User: The target is a type II toxin-antitoxin system VapC family toxin from an Alphaproteobacteria bacterium.

Target sequence: MNYLLDTHILLSALYDDAQLSSDVRAALTSPDHRFFVSHASLWEISLQQQQGRLDYDPDFYALLERTNLNQLPIDLRHIAGTAALPPMHKDPFDRMLVAQAAAEGMVIVTDDVRLSLYDVPLLRN

Starting nanobody, numbered sequentially along the chain: QVQLVESGGGLVQAGGSLRLSCAASGFDAGTHAMYWYRQAPGKEREWVAAISPSGDYMEYADSVKGRFTISRDNAKNTVYLQMNSLKPEDTAVYYCYVFVNGQYWGQGTQVTVSA

Structure prediction before any mutation:
């Protein structure tokens, strides 16, 4: 199974494992699964840090490189997919994650109930 | 075969209320998010409201927030739109929508709000 972590789940996996559900932890430790982090989530984290909304280790990117998480770059198919989504949810980072998951056949790992309004599979945290 | 049938439209004076129903068949509505859209004459179809499969989360277009309520009864395979404090600008054909391996629209129900 290919999973796409939302930004909150990524930060929990890196810094606060206690926030992860038992199902998500079991999935993260299974050799049968691949986990992805979107460049959209990395951009969102960078913006939150610049805005003073997130205090994280300057070595965050080095920490990320030491994990088994696969990076998912944004391409034109993903960008075009955001325009096709219903205009329900305004957060551009979440809309990109939905578009990427749909294009790549991934399951989004999230605790955000708002994503249940999109036609993509979820692993709820 | 997936089918959506809207009902409950009609003519109402401004400030009035209507309740629309969308009866779903050919799939389990409780496993899908469902949506209301509307189309006024000469305008593009616009999204109005959405409800999650379980009914625990809903979103609304800014133009209807506080006046419209989407709900569902999964035992009846039915979605509702309660429209209160109706305005002439709400005049449109209202459509129910779902994605089940493809896009499915109902035939629509006319809502006309007179001044």
């Amino acid at each position: 199974m290919n999973y796409l972590l939302d930004t909150h789940i990524l930060l929990s996996a890196l810094y606060d494992d206690a926030q992860l559900s038992s199902d998500v932890r079991a999935a993260l430790t299974s050799p049968d699964h691949r986990f992805f982090v979107s460049h959209a989530s990395l951009w969102e984290i960078s913006l939150q840090q610049q805005q003073g909304r997130l205090d994280y280790d300057p070595d965050f990117y080095a920490l990320l490189e030491r994990t088994n998480l696969n990076q998912l770059p944004i391409d034109l198919r993903h960008i075009a997919g955001t325009a096709a989504l219903p205009p329900m949810h305004k957060d551009p980072f979440d809309r990109m994650l939905v578009a990427q998951a749909a294009a790549e056949g991934m399951v989004i790992v999230t605790d955000d109930v708002r994503l249940s309004l999109y036609d993509v599979p979820l692993l709820r945290n | 075969q997936v089918q959506l049938v809207e009902s409950g439209g009609g003519l109402v004076q401004a400030g009035g209320s209507l309740r629309l129903s969308c009866a779903a068949s050919g799939f389990d509505a409780g496993t899908h998010a469902m949506y209301w859209y509307r189309q006024a004459p000469g305008k593009e179809r616009e999204w109005v409201a959405a409800i999650s499969p379980s009914g625990d989360y809903m979103e609304y277009a800014d133009s209807v927030k506080g006046r419209f309520t989407i709900s569902r009864d999964n035992a009846k395979n039915t979605v509702y739109l309660q429209m209160n404090s109706l305005k002439p600008e709400d005049t449109a054909v209202y459509y129910c929508y779902v994605f089940v391996n493809g896009q499915y629209w109902g035939q629509g129900t006319q809502v006309t709000v007179s001044a």

Expert: All structures and outcomes here are computed, not measured, and may not reflect real binding.

User: Is Tyr57Gln in the nanobody harmful or helpful to the complex?

Expert: Helpful, by prediction, so it becomes the current lead. In CDR2, glutamine rests against the target's Val113, Arg114 and Leu117, as tyrosine does. Binder Ser52 now reaches target Ser116, while binder Ala50 and Glu59 leave Leu117. The slimmer side chain may let the loop settle differently.

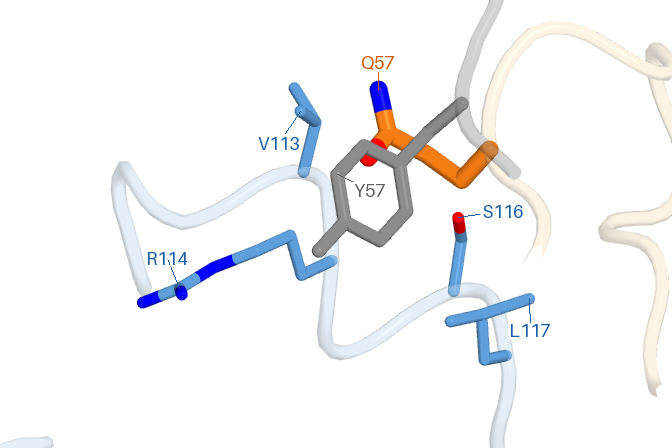
Tyr57Gln beside Val113, Arg114, Ser116 and Leu117, with the old side chain gray, the new one orange and target residues blue. Only one of the repeated predictions is pictured each time, with dashes for its possible hydrogen bonds; the text goes by what most predictions agree on, which may be fewer bonds.

User: Say we engineer in Ser52Asn. Gain, loss or no real change?

Expert: No real change is predicted. This CDR2 asparagine keeps serine's contact with target Ser116, adds a hydrogen bond to it and reaches Leu117. The new bond may only repay the cost of shedding water.

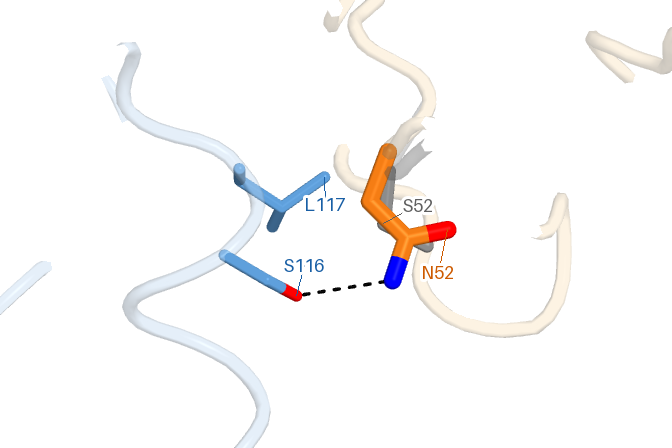
Ser52Asn beside target Ser116 and Leu117.

User: What happens to binding with Gln57Asp?

Expert: It likely drops sharply. Glutamine lies against the target's Val113, Arg114 and Leu117, whereas aspartate yields no reliable complex. A short, charged side chain probably suits this partly hydrophobic patch poorly.

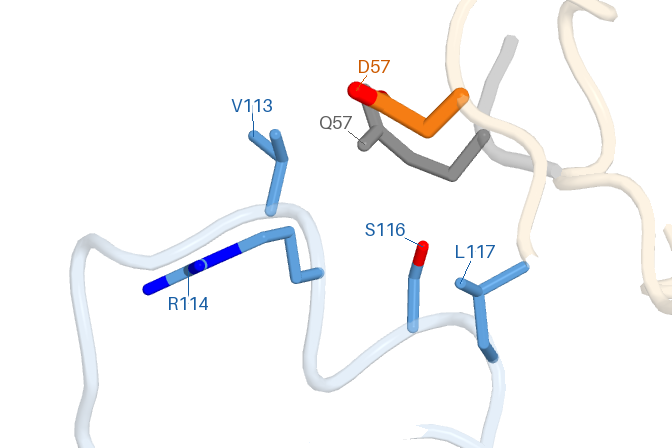
Gln57Asp beside target Val113, Arg114, Ser116 and Leu117.

User: My colleague thinks Ile51Val + Pro53Ala + Gln57Gly binds more poorly than the current lead. Is that true?

Expert: Yes, far more poorly by prediction. In CDR2, Ile51 only grazes target Leu117, and Pro53 target Ser116. Glycine removes the side chain covering Val113, Arg114 and Leu117 and may loosen the loop, but the mutant has no dependable placement and no substitution can be singled out.

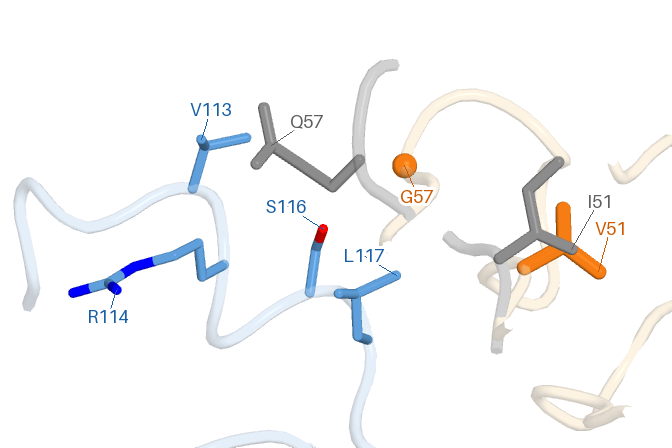
Gln57Gly and Ile51Val beside target Val113, Arg114, Ser116 and Leu117.

User: Is Ser52Asn + Gln57Tyr + Met58Ala deleterious?

Expert: No, it is predicted to be neutral. Asn52 hydrogen-bonds to target Ser116, Tyr57 covers the same residues as glutamine, and Ala58 gives up a faint touch on Leu117. Binder Glu59 regains Leu117, while binder Tyr35 loses target Pro86. Glutamine's advantage over tyrosine apparently depends on its neighbors.

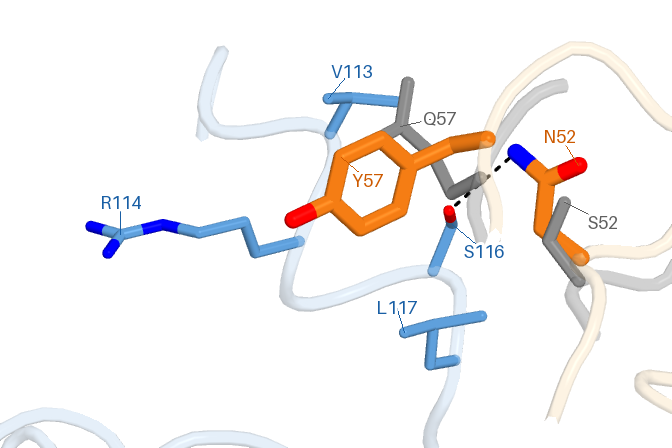
Gln57Tyr and Ser52Asn beside target Val113, Arg114, Ser116 and Leu117.

User: Does Ala33Pro harm or help?

Expert: It is predicted to help, and joins Tyr57Gln in the current lead. In CDR1, alanine contacts only target Leu117, while proline also reaches Asp119. Its ring offers more surface and may stiffen the loop in a useful shape.

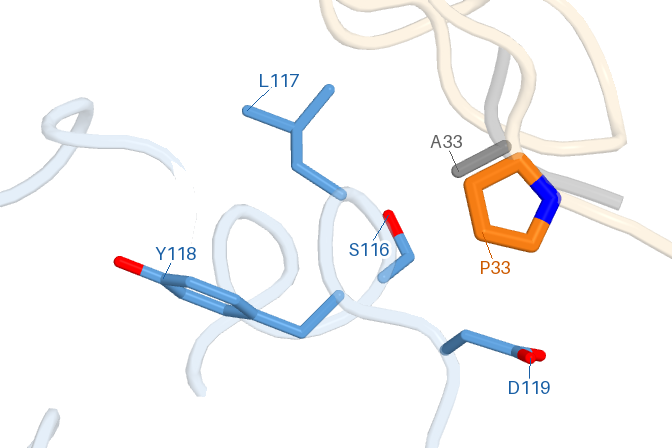
Ala33Pro beside target Ser116, Leu117, Tyr118 and Asp119.

User: Suppose we introduce Thr31Ser. Gain, loss or no change?

Expert: No real change is expected. Neither residue makes lasting contact with the target from this CDR1 position, so the methyl group seems dispensable.

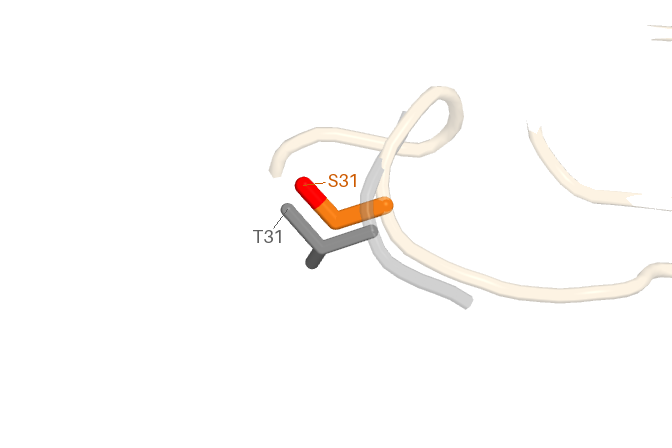
Thr31Ser, with no target residue close enough to draw.

User: What happens with Met58Thr?

Expert: Binding likely stays put. Both side chains merely brush target Leu117, so this CDR2 position probably contributes little.

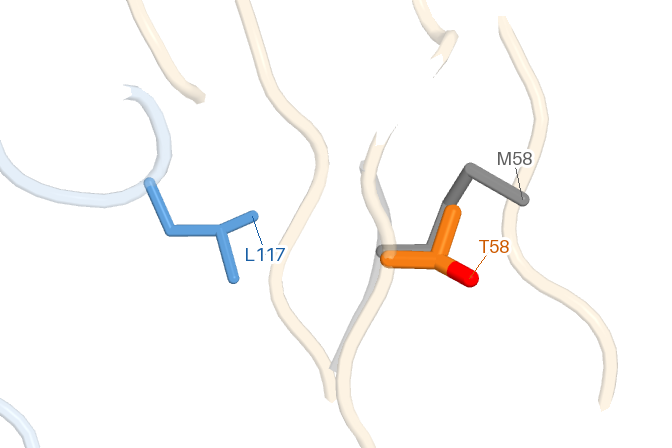
Met58Thr beside target Leu117.

User: With Pro33 in place, my colleague expects Ser52Asn to bind more poorly than the current lead. Does it?

Expert: No, predicted binding is comparable. Asparagine again adds a hydrogen bond to target Ser116 and a contact with Leu117, without a clear benefit over serine.

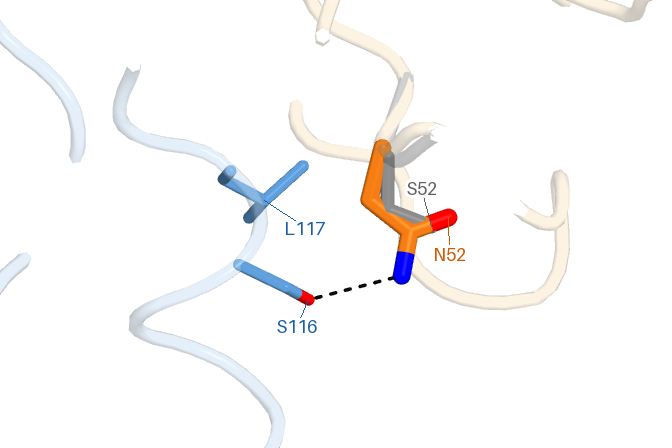
Ser52Asn beside target Ser116 and Leu117.

User: Is Ser52Asn + Phe99Thr + Val100Leu deleterious?

Expert: No, it is predicted to be advantageous, and all three enter the current lead. Asn52 makes its familiar contacts. In CDR3, Phe99 lies against target Asp119, whereas threonine hardly reaches it. Val100 has no lasting contact, but Leu100 hydrogen-bonds to Asp119 through its backbone. Binder His32 also gains packing and a hydrogen bond with Asp119, and binder Pro33 reaches target Tyr118.

Removing the aromatic ring may let polar partners gather around the aspartate. Since Ser52Asn alone is neutral, the CDR3 pair probably matters, though their shares cannot be separated.

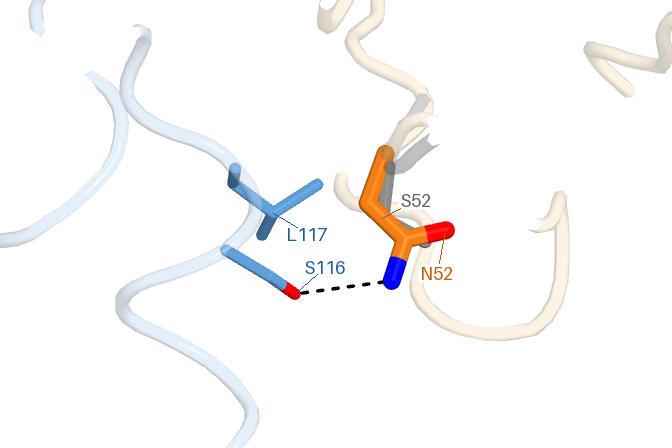
Ser52Asn beside target Ser116 and Leu117.

User: Is Met58Thr harmful or helpful in this background?

Expert: Neither; the prediction is roughly neutral. Threonine, like methionine, still only skims target Leu117.

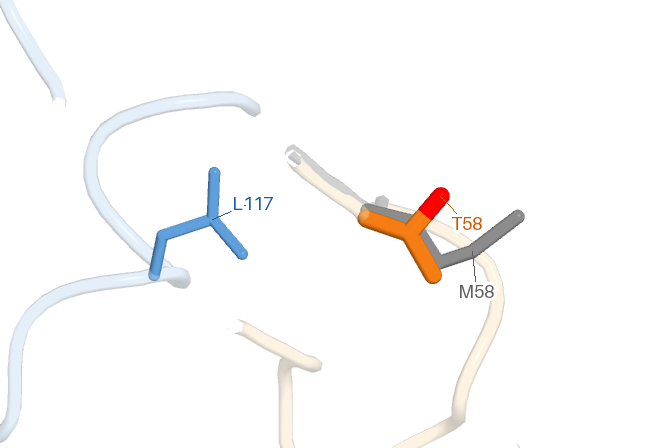
Met58Thr beside target Leu117.

User: Say we put Gln57Asp into this lead. Gain, loss or no change?

Expert: A predicted loss. Aspartate forms a salt bridge with target Arg114 but gives up glutamine's packing on Val113 and Leu117, and binder Asn52 loses Leu117 too. The charge pair apparently cannot replace that hydrophobic coverage.

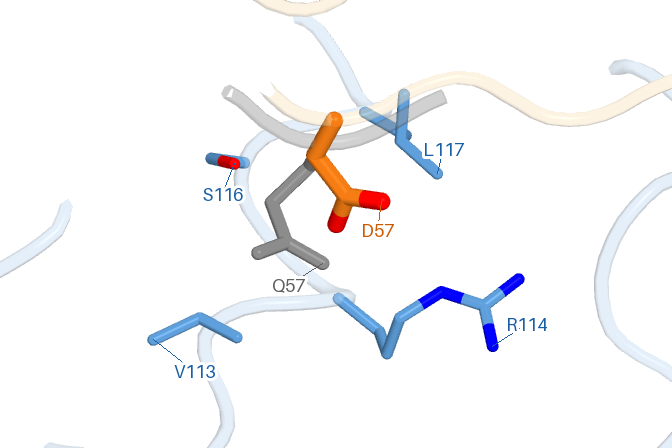
Gln57Asp beside target Val113, Arg114, Ser116 and Leu117.

User: What does Asp28Thr do to binding?

Expert: It likely stays level. This CDR1 position holds no steady contact with the target before or after, which probably explains why its charge matters little.

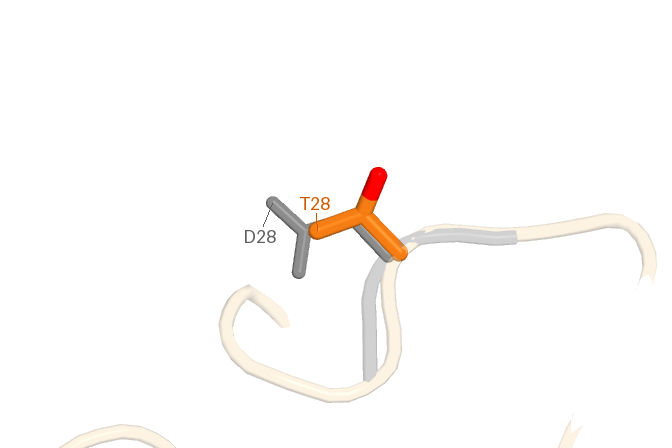
Asp28Thr, with no target residue close enough to draw.

User: Is my colleague right that Tyr35Glu + Ile51Thr + Glu59Phe binds more poorly than the current lead?

Expert: Yes, predicted binding is far weaker, with no credible complex. In the lead, CDR1's Tyr35 sits against target Pro86 and Met88 and hydrogen-bonds to the Leu117 backbone. In CDR2, Glu59 contacts Leu117 and Ile51 grazes it. Replacing the ring with a charge beside nonpolar residues is a plausible cause, but the other substitutions may contribute.

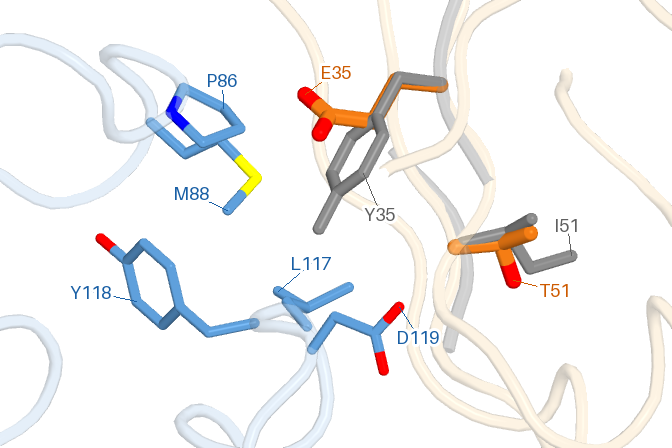
Tyr35Glu and Ile51Thr, laid onto the current lead's pose, beside target Pro86, Met88, Leu117, Tyr118 and Asp119.

User: Is His32Leu + Pro33Thr + Thr99Met deleterious?

Expert: Yes, severely so by prediction. Leu32 cannot keep histidine's hydrogen bond to target Asp119, Met99 loses threonine's faint contact with it, and binder Leu100 loses its backbone bond. Thr33 hydrogen-bonds to Asp119 and the Leu117 backbone but lacks proline's contact with Tyr118. Those new bonds apparently fail to replace the original arrangement, though the blame cannot be divided.

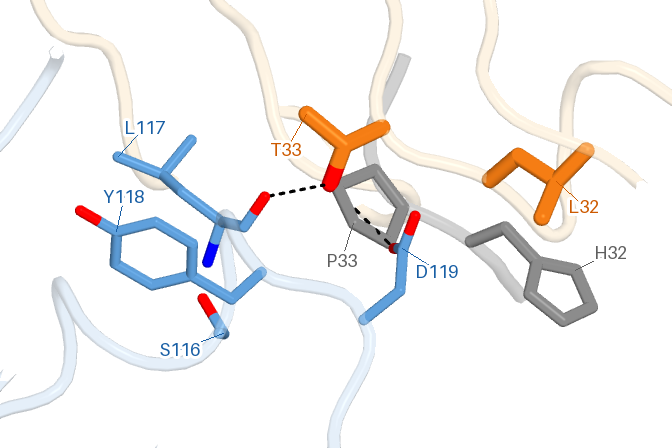
Pro33Thr and His32Leu beside target Ser116, Leu117, Tyr118 and Asp119.

User: Is Pro33Lys + Glu59Gln + Val98Tyr harmful or helpful?

Expert: Very harmful, by prediction. In the lead, Pro33 fits against the target's Leu117, Tyr118 and Asp119, Glu59 touches Leu117, and CDR3's Val98 just brushes Asp119. Lysine and tyrosine may crowd this area, but with no trustworthy structure for the mutant, that is conjecture.

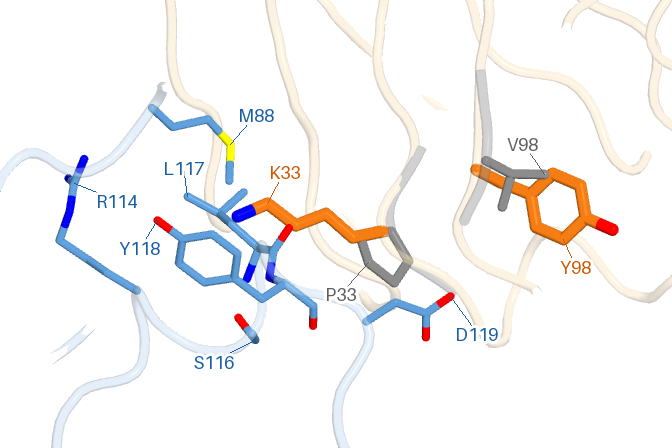
Pro33Lys and Val98Tyr, laid onto the current lead's pose, beside target Met88, Leu117, Tyr118 and Asp119.

User: Say we engineer in Tyr35Gly. Gain, loss or no change?

Expert: A large predicted loss. Glycine forfeits both the packing on target Pro86 and Met88 and the hydrogen bond to the Leu117 backbone. Binder Tyr97 picks up Pro86 and binder Thr99 settles against Asp119, without compensating. This single substitution points to Tyr35 as an anchor.

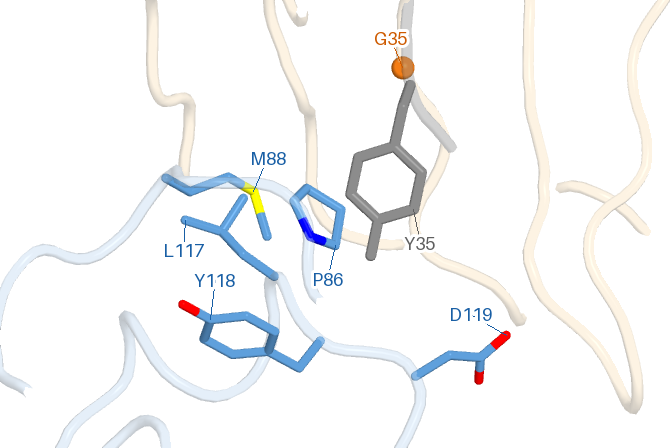
Tyr35Gly beside target Pro86, Met88, Leu117, Tyr118 and Asp119.

User: What happens with Ile51Gly?

Expert: Binding likely stays put. Glycine grazes target Leu117 just as isoleucine does, suggesting that the interface hardly uses this side chain.

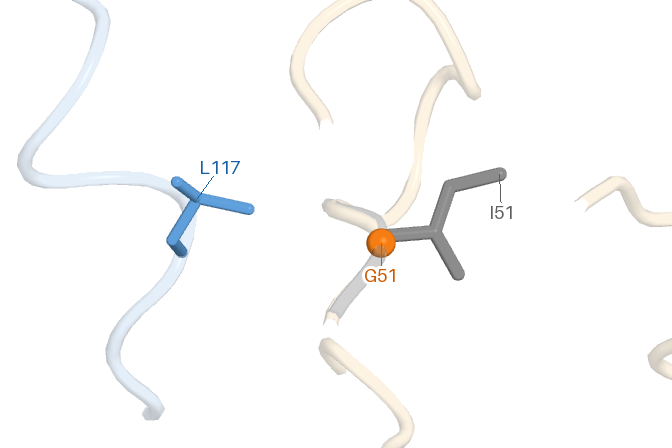
Ile51Gly beside target Leu117.

User: Which design is best overall, and what does this target want?

Expert: The best carries Ala33Pro + Ser52Asn + Tyr57Gln + Phe99Thr + Val100Leu. It is predicted to bind far better than the starting nanobody, with a confidently modelled interface.

Its sequence: QVQLVESGGGLVQAGGSLRLSCAASGFDAGTHPMYWYRQAPGKEREWVAAINPSGDQMEYADSVKGRFTISRDNAKNTVYLQMNSLKPEDTAVYYCYVTLNGQYWGQGTQVTVSA

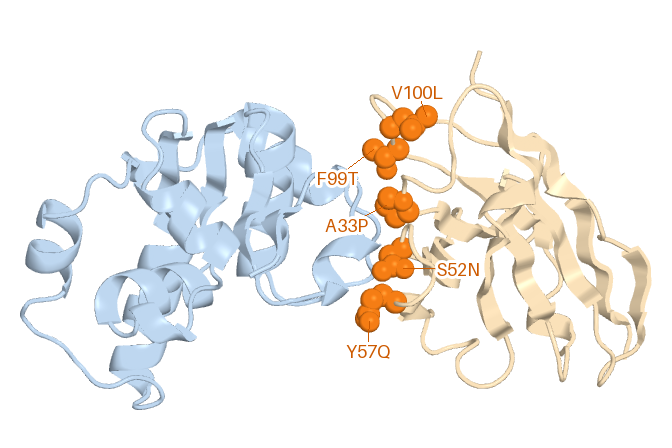
The final complex, with the target pale blue, the binder pale orange and side chains that differ from the start as orange spheres.

The predictions favor covering the target's Pro86, Pro87 and Met88 with aromatic and small nonpolar side chains. Binder Tyr35 supplies a ring for Pro86 and Met88 and a hydrogen bond to the Leu117 backbone. Framework Trp47 covers Pro87 and Met88, and Ala50 meets Met88, though neither is tested by substitution.

Around target Leu117, they favor compact proline at binder position 33 and an uncharged side chain long enough to reach target Val113 at 57, preferably glutamine. Serine or asparagine serves at 52, against target Ser116. Target Asp119 appears to want hydrogen bonds from binder His32 and the Leu100 backbone, with a small residue at 99. Binder positions 28, 31, 51 and 58 tolerate the single substitutions tried.

The predictions argue against stripping Tyr35, placing aspartate at 57 even for a salt bridge, and trading the His32 and Pro33 arrangement for other contacts, although that last warning rests on combined substitutions.